Q: What surface does this nanobody cover on its target, a DinI family protein from Pasteurellaceae?

Target sequence: MMQQSIDLALLKPQSIKEPQFLKAIAIVEEKLKQEYPNAIVRVRQSPSMSGLSVFGFGKNGRKEIEFFLENLFNDSYLFDEY

Starting nanobody: EVQLVESGGGLVQAGGFLRLSCELRGSTRGGYVDAWFRQAPGKEREFVAGMDTNGNTIEFVKGRFTISRDNAKSTVYLQMSSLKPEDTAIYFCARGPGFFSLIVGRRVDYWGRGTQVTVSS

Backbone model:
Amino acid sequence: MMQQSIDLALLKPQSIKEPQFLKAIAIVEEKLKQEYPNAIVRVRQSPSMSGLSVFGFGKNGRKEIEFFLENLFNDSYLFDEY
Amino acid sequence: EVQLVESGGGLVQAGGFLRLSCELRGSTRGGYVDAWFRQAPGKEREFVAGMDTNGNTIEFVKGRFTISRDNAKSTVYLQMSSLKPEDTAIYFCARGPGFFSLIVGRRVDYWGRGTQVTVSS
């Protein structure tokens, strides 16, 4: 049985302040952990480039996770200020 | 196929404003996001703002840059205000399948050639 993992690296845009960005990525991490409770999930700030790494989900797992993330970004106020 | 042609770049003083235009020639079936990216010297290209086919937007430069669309002219705009020297970059128009794909996955279906914006202090 292979351990499932999701690693999402996000480059902080120059125009967003770090505290705001960290709140946004914490929300993304929380949502991924809720959807995939058996996976090791890490969403982190990257200094150079964004990227998604997925292991242990089988043939269509990456595509399904990308679809989940597309919906999350489309429905989310992730980058709104409150 | 879709061709993207940017215009409106130039030299402007800090505190000034510019309106960038992107004319989109051709059609795409289904949903898409039209977006602006920028690349400053020595930096990676980054998402600035995008709008999907329903008019939902994500704008990273809150309060200063606004994306809009005129469907009759097949044109997407970036209204830039309160410009700062750190906004100096080449600005690119783009179209892709969704916000996550554009922001994180770096999947872009079409790129424009870019227009230079230079903000002097």

A: Its CDR3 loop covers the target's helical Leu69, Glu70 and Phe73, along with Leu8, Leu10 and Ser50. Its framework meets the target's Pro13 to Ile16 loop, Phe79 and Asp80. Numbering is sequential along each chain, with no antibody scheme. All structures and binding outcomes here are computed, not measured.

Q: The first step edits the binder's CDR3. Is G98R+F99L+F100A harmful or helpful?

A: Harmful, the prediction says, so the start remains the current lead. Its Phe100 rests against the target's Leu8, Leu69, Glu70 and Phe73, while Gly98 and Phe99 only graze the helix. The variant has no reliable pose. Losing the Phe100 ring is a plausible cause, but these edits can't be separated.

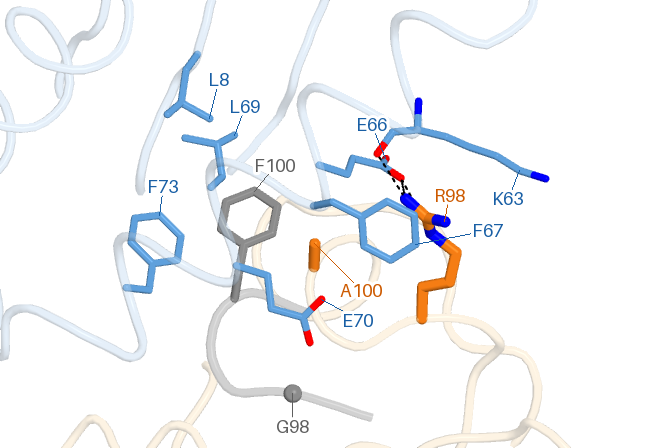
F100A and G98R near the target's Leu8, Leu69, Glu70 and Phe73, with old side chains gray, new ones orange and target residues blue. Only one of the repeated predictions is pictured each time, with dashes for its possible hydrogen bonds; the text follows the consensus of the predictions, so the two can differ.

Q: Does I58L+S101R+V104A gain affinity?

A: Yes, predicted affinity improves, and this becomes the current lead. The binder's Ser101 hydrogen-bonds to the target's Glu70; arginine keeps the backbone bond and adds packing and a salt bridge. Ala104 gives up valine's packing against the target's Leu10, Ser50 and Phe73, and position 58 in CDR2 stays in light contact. The charge pairing looks useful, though this step can't assign credit.

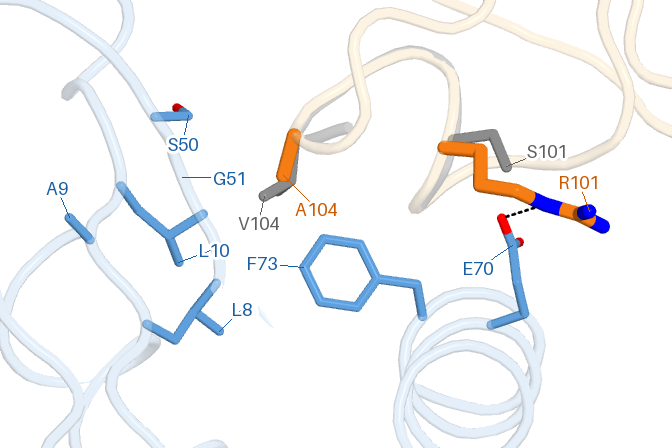
V104A and S101R with the target's Leu10, Ser50, Glu70 and Phe73.

Q: Any binding benefit from N56L+G98H+R106Y?

A: None. It's a large predicted liability. In the current lead, Asn56 has no steady contact, Gly98 skims the target's Glu70 and Arg106 leans on its Met49. No dependable pose emerges, so the responsible edit is unknown.

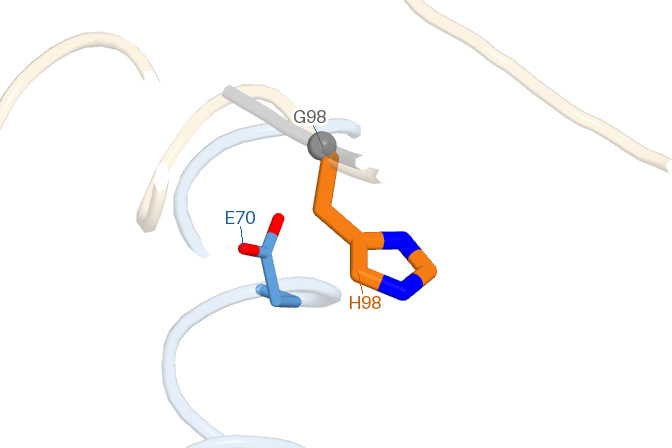
G98H laid onto the earlier pose, beside the target's Glu70.

Q: Assume F99V were introduced. Is binding predicted to drop?

A: Yes, sharply. The binder's Phe99 now lies against the target's Asn74, and its backbone hydrogen-bonds to Glu70. With valine, the placement becomes uncertain. The ring may help hold CDR3 in shape for that bond.

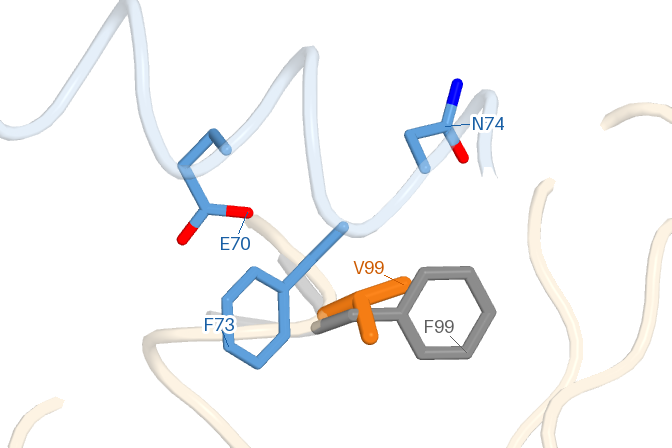
F99V overlaid on the earlier pose, near the target's Glu70, Phe73 and Asn74.

Q: Is F99R harmful or helpful?

A: Very harmful, by prediction. Arginine might seem suited to the target's nearby Glu70, yet no convincing pose replaces the Phe99 contacts. With both a small branched residue and a long charged one faring badly, the aromatic ring itself probably matters.

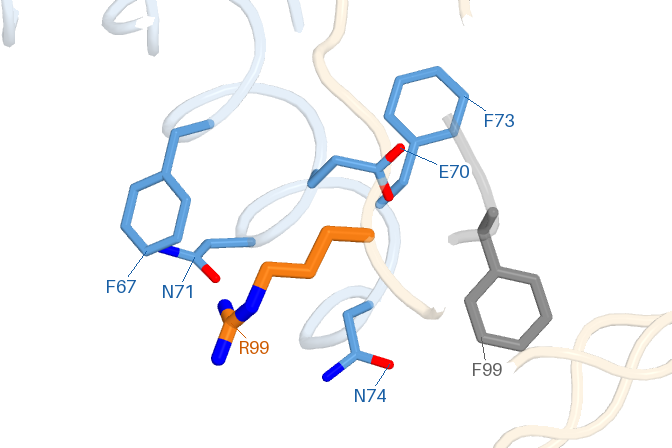
F99R set on the earlier pose, by the target's Glu70, Asn71 and Asn74.

Q: Is F100W a gain-of-affinity edit?

A: No, it greatly reduces predicted affinity, and the pose is unreliable. The binder's Phe100 sits among the target's Leu8, Leu69, Glu70 and Phe73. Tryptophan is also aromatic, but its larger ring system may not fit there.

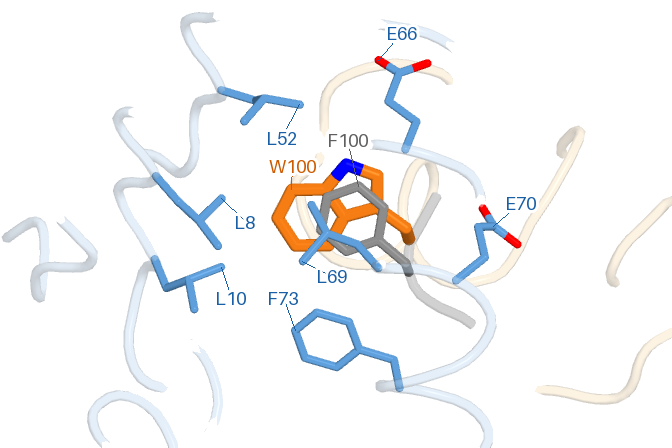
F100W among the target's Leu8, Leu69, Glu70 and Phe73.

Q: Any binding benefit from D52E, in CDR2?

A: None. The predicted loss is large, with no trustworthy pose. The binder's Asp52 has no steady target contact, so contacts don't explain this. Perhaps the shorter side chain supports the nanobody's own loops.

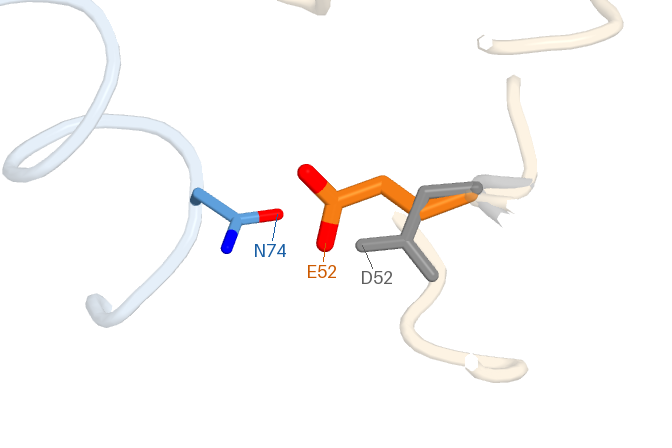
D52E placed on the earlier pose, with the target's Asn74.

Q: With F100R, is binding predicted to drop?

A: Yes, steeply, and the binder finds no settled position. Arginine would put a charge where phenylalanine meets the target's Leu8, Leu69 and Phe73, a greasy patch likely to offer little compensation for shedding water.

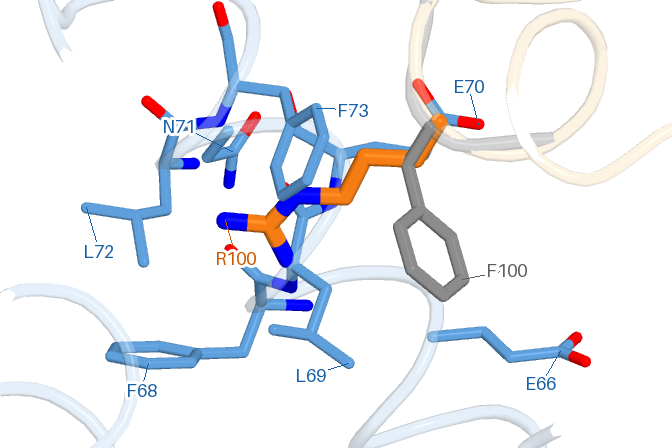
F100R laid onto the earlier pose, near the target's Leu69, Glu70 and Phe73.

Q: Is L58I+I103L+R106L harmful or helpful?

A: Strongly harmful, as modelled. In the current lead, Leu58 brushes the target's Phe79, Ile103 packs against Phe73 and Arg106 against Met49. Swapping leucine and isoleucine changes only branching, while R106L removes a charge. Without a credible pose, none can be singled out.

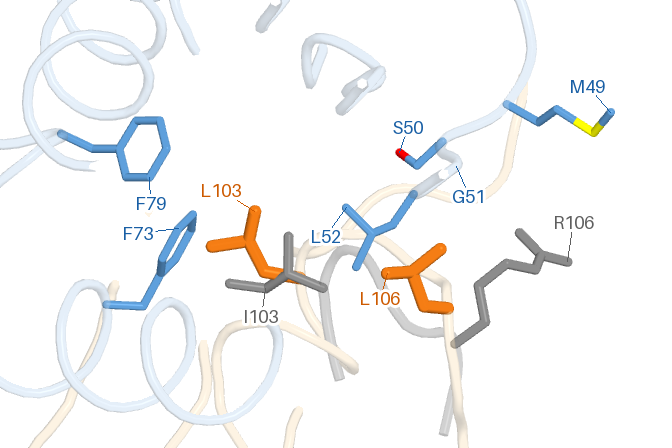
I103L and R106L with the target's Met49, Leu52, Phe73 and Phe79.

Q: Does A104T gain affinity?

A: No, predicted affinity falls. The binder's Ala104 lightly touches the target's Leu10, Ser50 and Gly51, whereas threonine presses on Ser50. Elsewhere, Val61 loses its packing on the target's Ser15, Arg101 loses its packing on Glu70, and Arg106 nears the target's like-charged Arg62. The extra bulk may nudge the binder out of place.

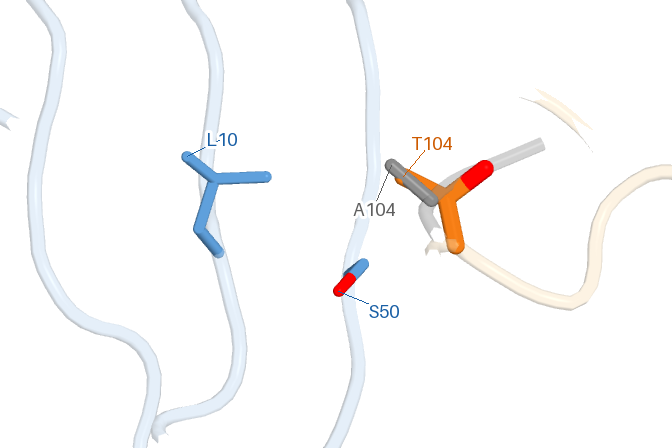
A104T beside the target's Leu10 and Ser50.

Q: Any binding benefit from R106D?

A: None. It's a predicted liability. Aspartate trades arginine's packing on the target's Met49 for a salt bridge with Arg62, but also lies close to Glu66. Repulsion there and the lost packing may outweigh the new charge pair.

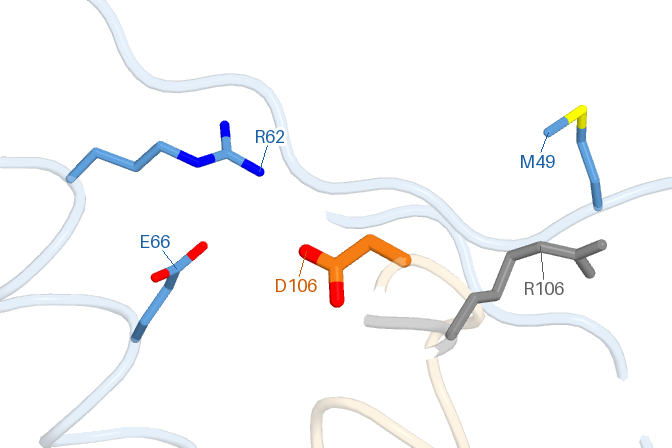
R106D with the target's Met49, Arg62 and Glu66.

Q: Assume N56H were introduced. Is binding predicted to drop?

A: No, it's predicted to rise, and the edit joins the current lead. Neither asparagine nor histidine at this CDR2 position makes a steady target contact, so the contacts leave the gain unexplained.

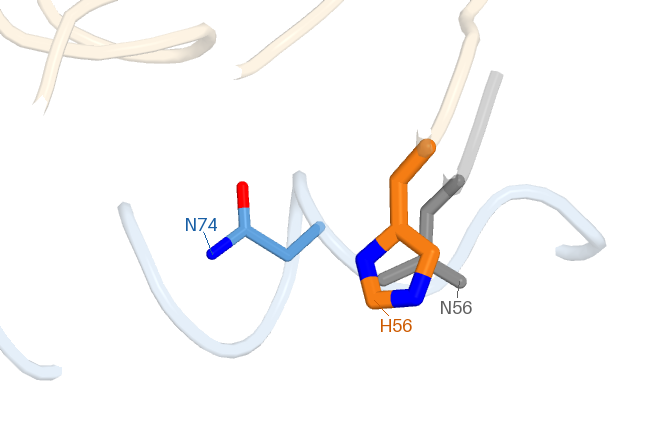
N56H with the target's Asn74.

Q: Is G98V+A104Y+R107L harmful or helpful?

A: Very harmful, the prediction suggests, with no firm pose. The binder's Gly98 grazes the target's Glu70, Ala104 skims Leu8, Leu10, Ser50 and Gly51, and Arg107 has no steady contact. Tyrosine could crowd position 104, or valine could restrict a turn that needs glycine, but neither is isolated.

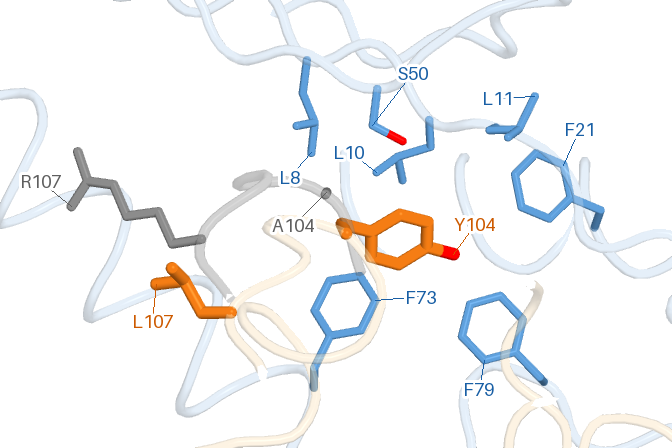
A104Y and R107L near the target's Leu8, Leu10, Ser50 and Phe73.

Q: Is the reversal R101S a gain-of-affinity edit?

A: No, predicted affinity falls a long way. Serine still hydrogen-bonds to the target's Glu70, but the salt bridge and packing go, as does the contact that the binder's Phe100 now has with Leu52. New packing of Leu58 on the target's Ser76 and Phe99 on Phe73 doesn't compensate. This isolates Arg101 as valuable, probably because its length and charge both suit the glutamate.

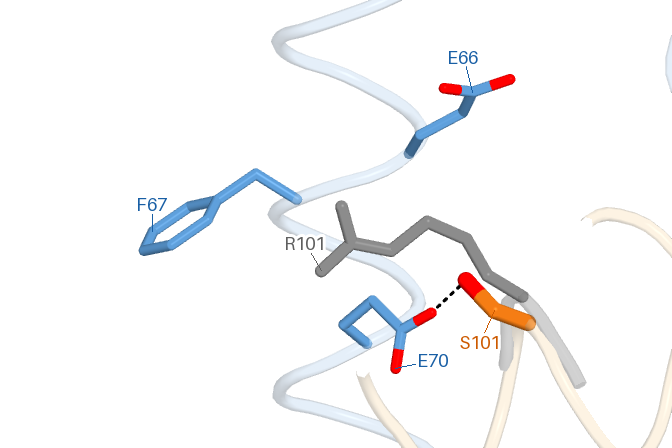
R101S with the target's Glu66, Phe67 and Glu70.

Q: Any binding benefit from L58R+G98D+R106Y?

A: None. It's a heavy predicted loss, without a reliable pose. Arginine replaces a leucine that brushes the target's Phe73, Ser76 and Phe79, aspartate would sit near the acidic Glu70, and tyrosine replaces the arginine on Met49. Either new charge could be unwelcome, but the blame can't be divided.

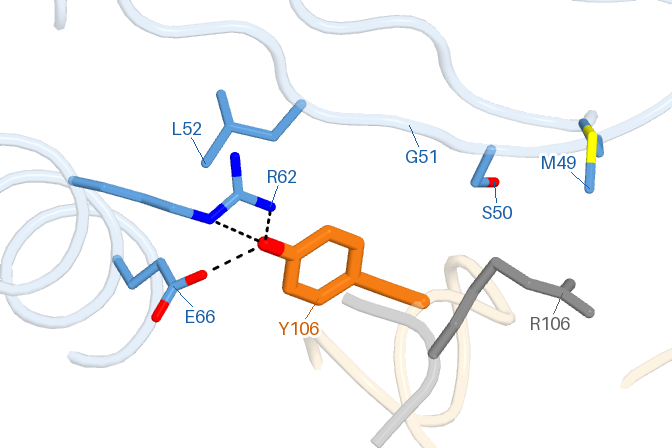
R106Y near the target's Met49, Ser50, Leu52 and Arg62.

Q: Assume F100Y were introduced. Is binding predicted to drop?

A: Yes, it's predicted to drop. Tyrosine keeps the packing on the target's Leu69, Glu70 and Phe73 and the backbone bond to Glu70, but exchanges Leu8 and Leu52 for Glu66. The binder's Glu46 also gains packing on Gln14. The hydroxyl may steer the ring away from the leucines, consistent with a snug, nonpolar site.

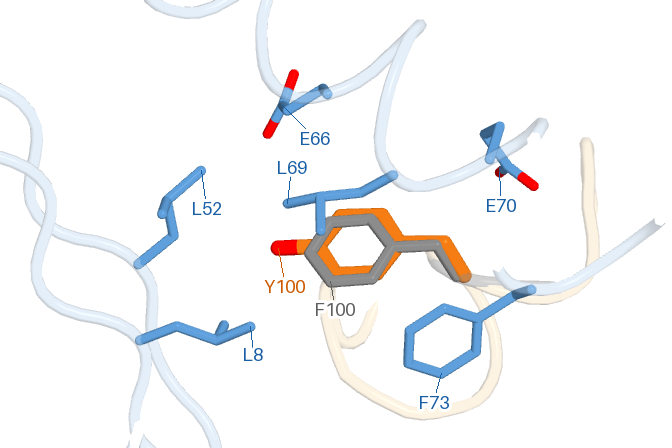
F100Y among the target's Leu8, Leu52, Glu66 and Phe73.

Q: Is L58P harmful or helpful?

A: Severely harmful, by prediction, and the pose becomes doubtful. The binder's Leu58 only lightly meets the target's Phe73, Ser76 and Phe79, so lost contact seems an incomplete explanation. Proline restricts the backbone and lacks an amide hydrogen, which could distort CDR2.

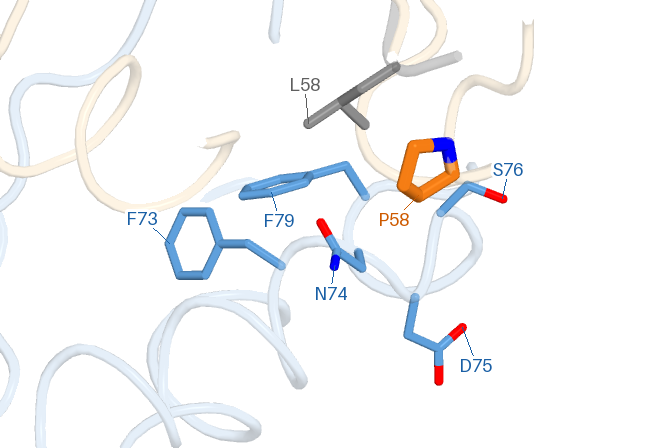
L58P overlaid on the earlier pose, near the target's Phe73, Ser76 and Phe79.

Q: Does R106F gain affinity?

A: Yes, predicted affinity improves, making this the current lead. Where arginine leans on the target's Met49, phenylalanine lies across Ser50, Gly51 and Leu52. The binder's Glu46 gains packing on Gln14, while Glu86 loses a backbone hydrogen bond there and Phe100 loses Leu52. A flat, neutral ring probably suits this stretch and avoids charge conflicts with the target's Arg62 and Glu66. Tyrosine and leucine appear here only alongside other edits, so their own effects are unknown.

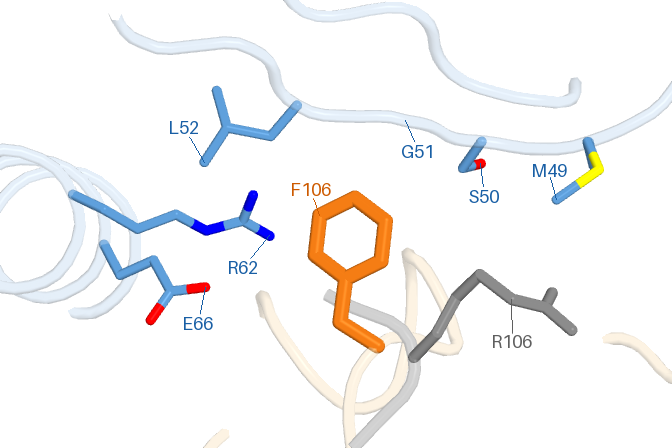
R106F with the target's Met49, Ser50, Gly51 and Leu52.

Q: On this background, any binding benefit from F100R?

A: None. It's again a large predicted liability, with no dependable pose. The binder's Phe100 still packs against the target's Leu8, Leu69, Glu70 and Phe73, and the added ring at 106 apparently can't make up for losing it.

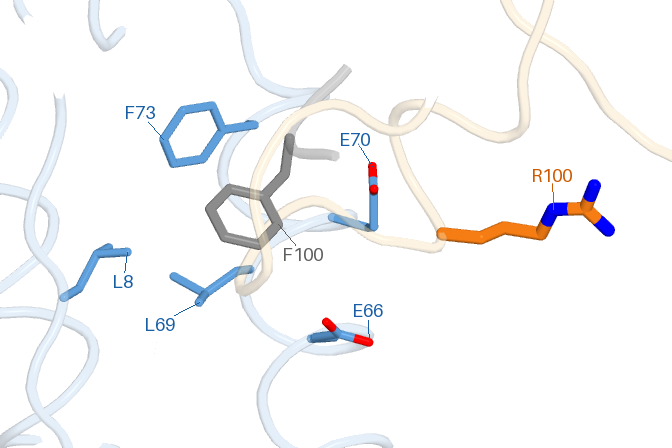
F100R set on the earlier pose, among the target's Leu8, Leu69, Glu70 and Phe73.

Q: Which design comes out best overall?

A: The one carrying N56H+I58L+S101R+V104A+R106F. Its predicted binding is far better than the start's, and its interface is modelled with confidence.

Final nanobody: EVQLVESGGGLVQAGGFLRLSCELRGSTRGGYVDAWFRQAPGKEREFVAGMDTNGHTLEFVKGRFTISRDNAKSTVYLQMSSLKPEDTAIYFCARGPGFFRLIAGFRVDYWGRGTQVTVSS

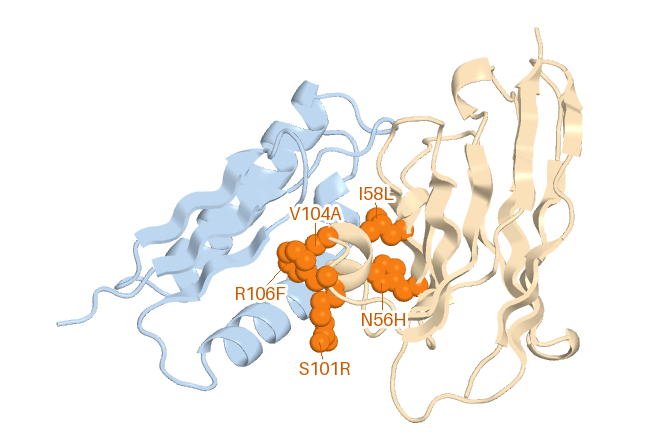
The final complex, with the target pale blue, the binder pale orange and side chains that differ from the start as orange spheres.

Q: What does this target want from a binder?

A: The predictions favor a CDR3 fitted closely around the target's Glu70 and Phe73. That means phenylalanine at binder position 100 for the Leu8, Leu69 and Phe73 patch, phenylalanine at 99 against Asn74, and arginine at 101 to pair with Glu70, which all three also hydrogen-bond through their backbones. Ile103 covers Phe73, and phenylalanine at 106 suits the target's Ser50 to Leu52.

Beyond CDR3, the binder's Leu58 meets Ser76 and Phe79. In the framework, Phe60 and Glu46 hold the target's Pro13 to Ile16 loop and Glu44 rests on Leu11, though no step tests those positions. His56 and Asp52 are favored for reasons the contacts don't reveal.

The predictions argue against larger or more polar residues at 100, valine or arginine at 99, serine at 101, aspartate at 106 and proline at 58. Alanine is preferred over threonine at 104, and Gly98 is safest kept, although it is only ever changed alongside other edits.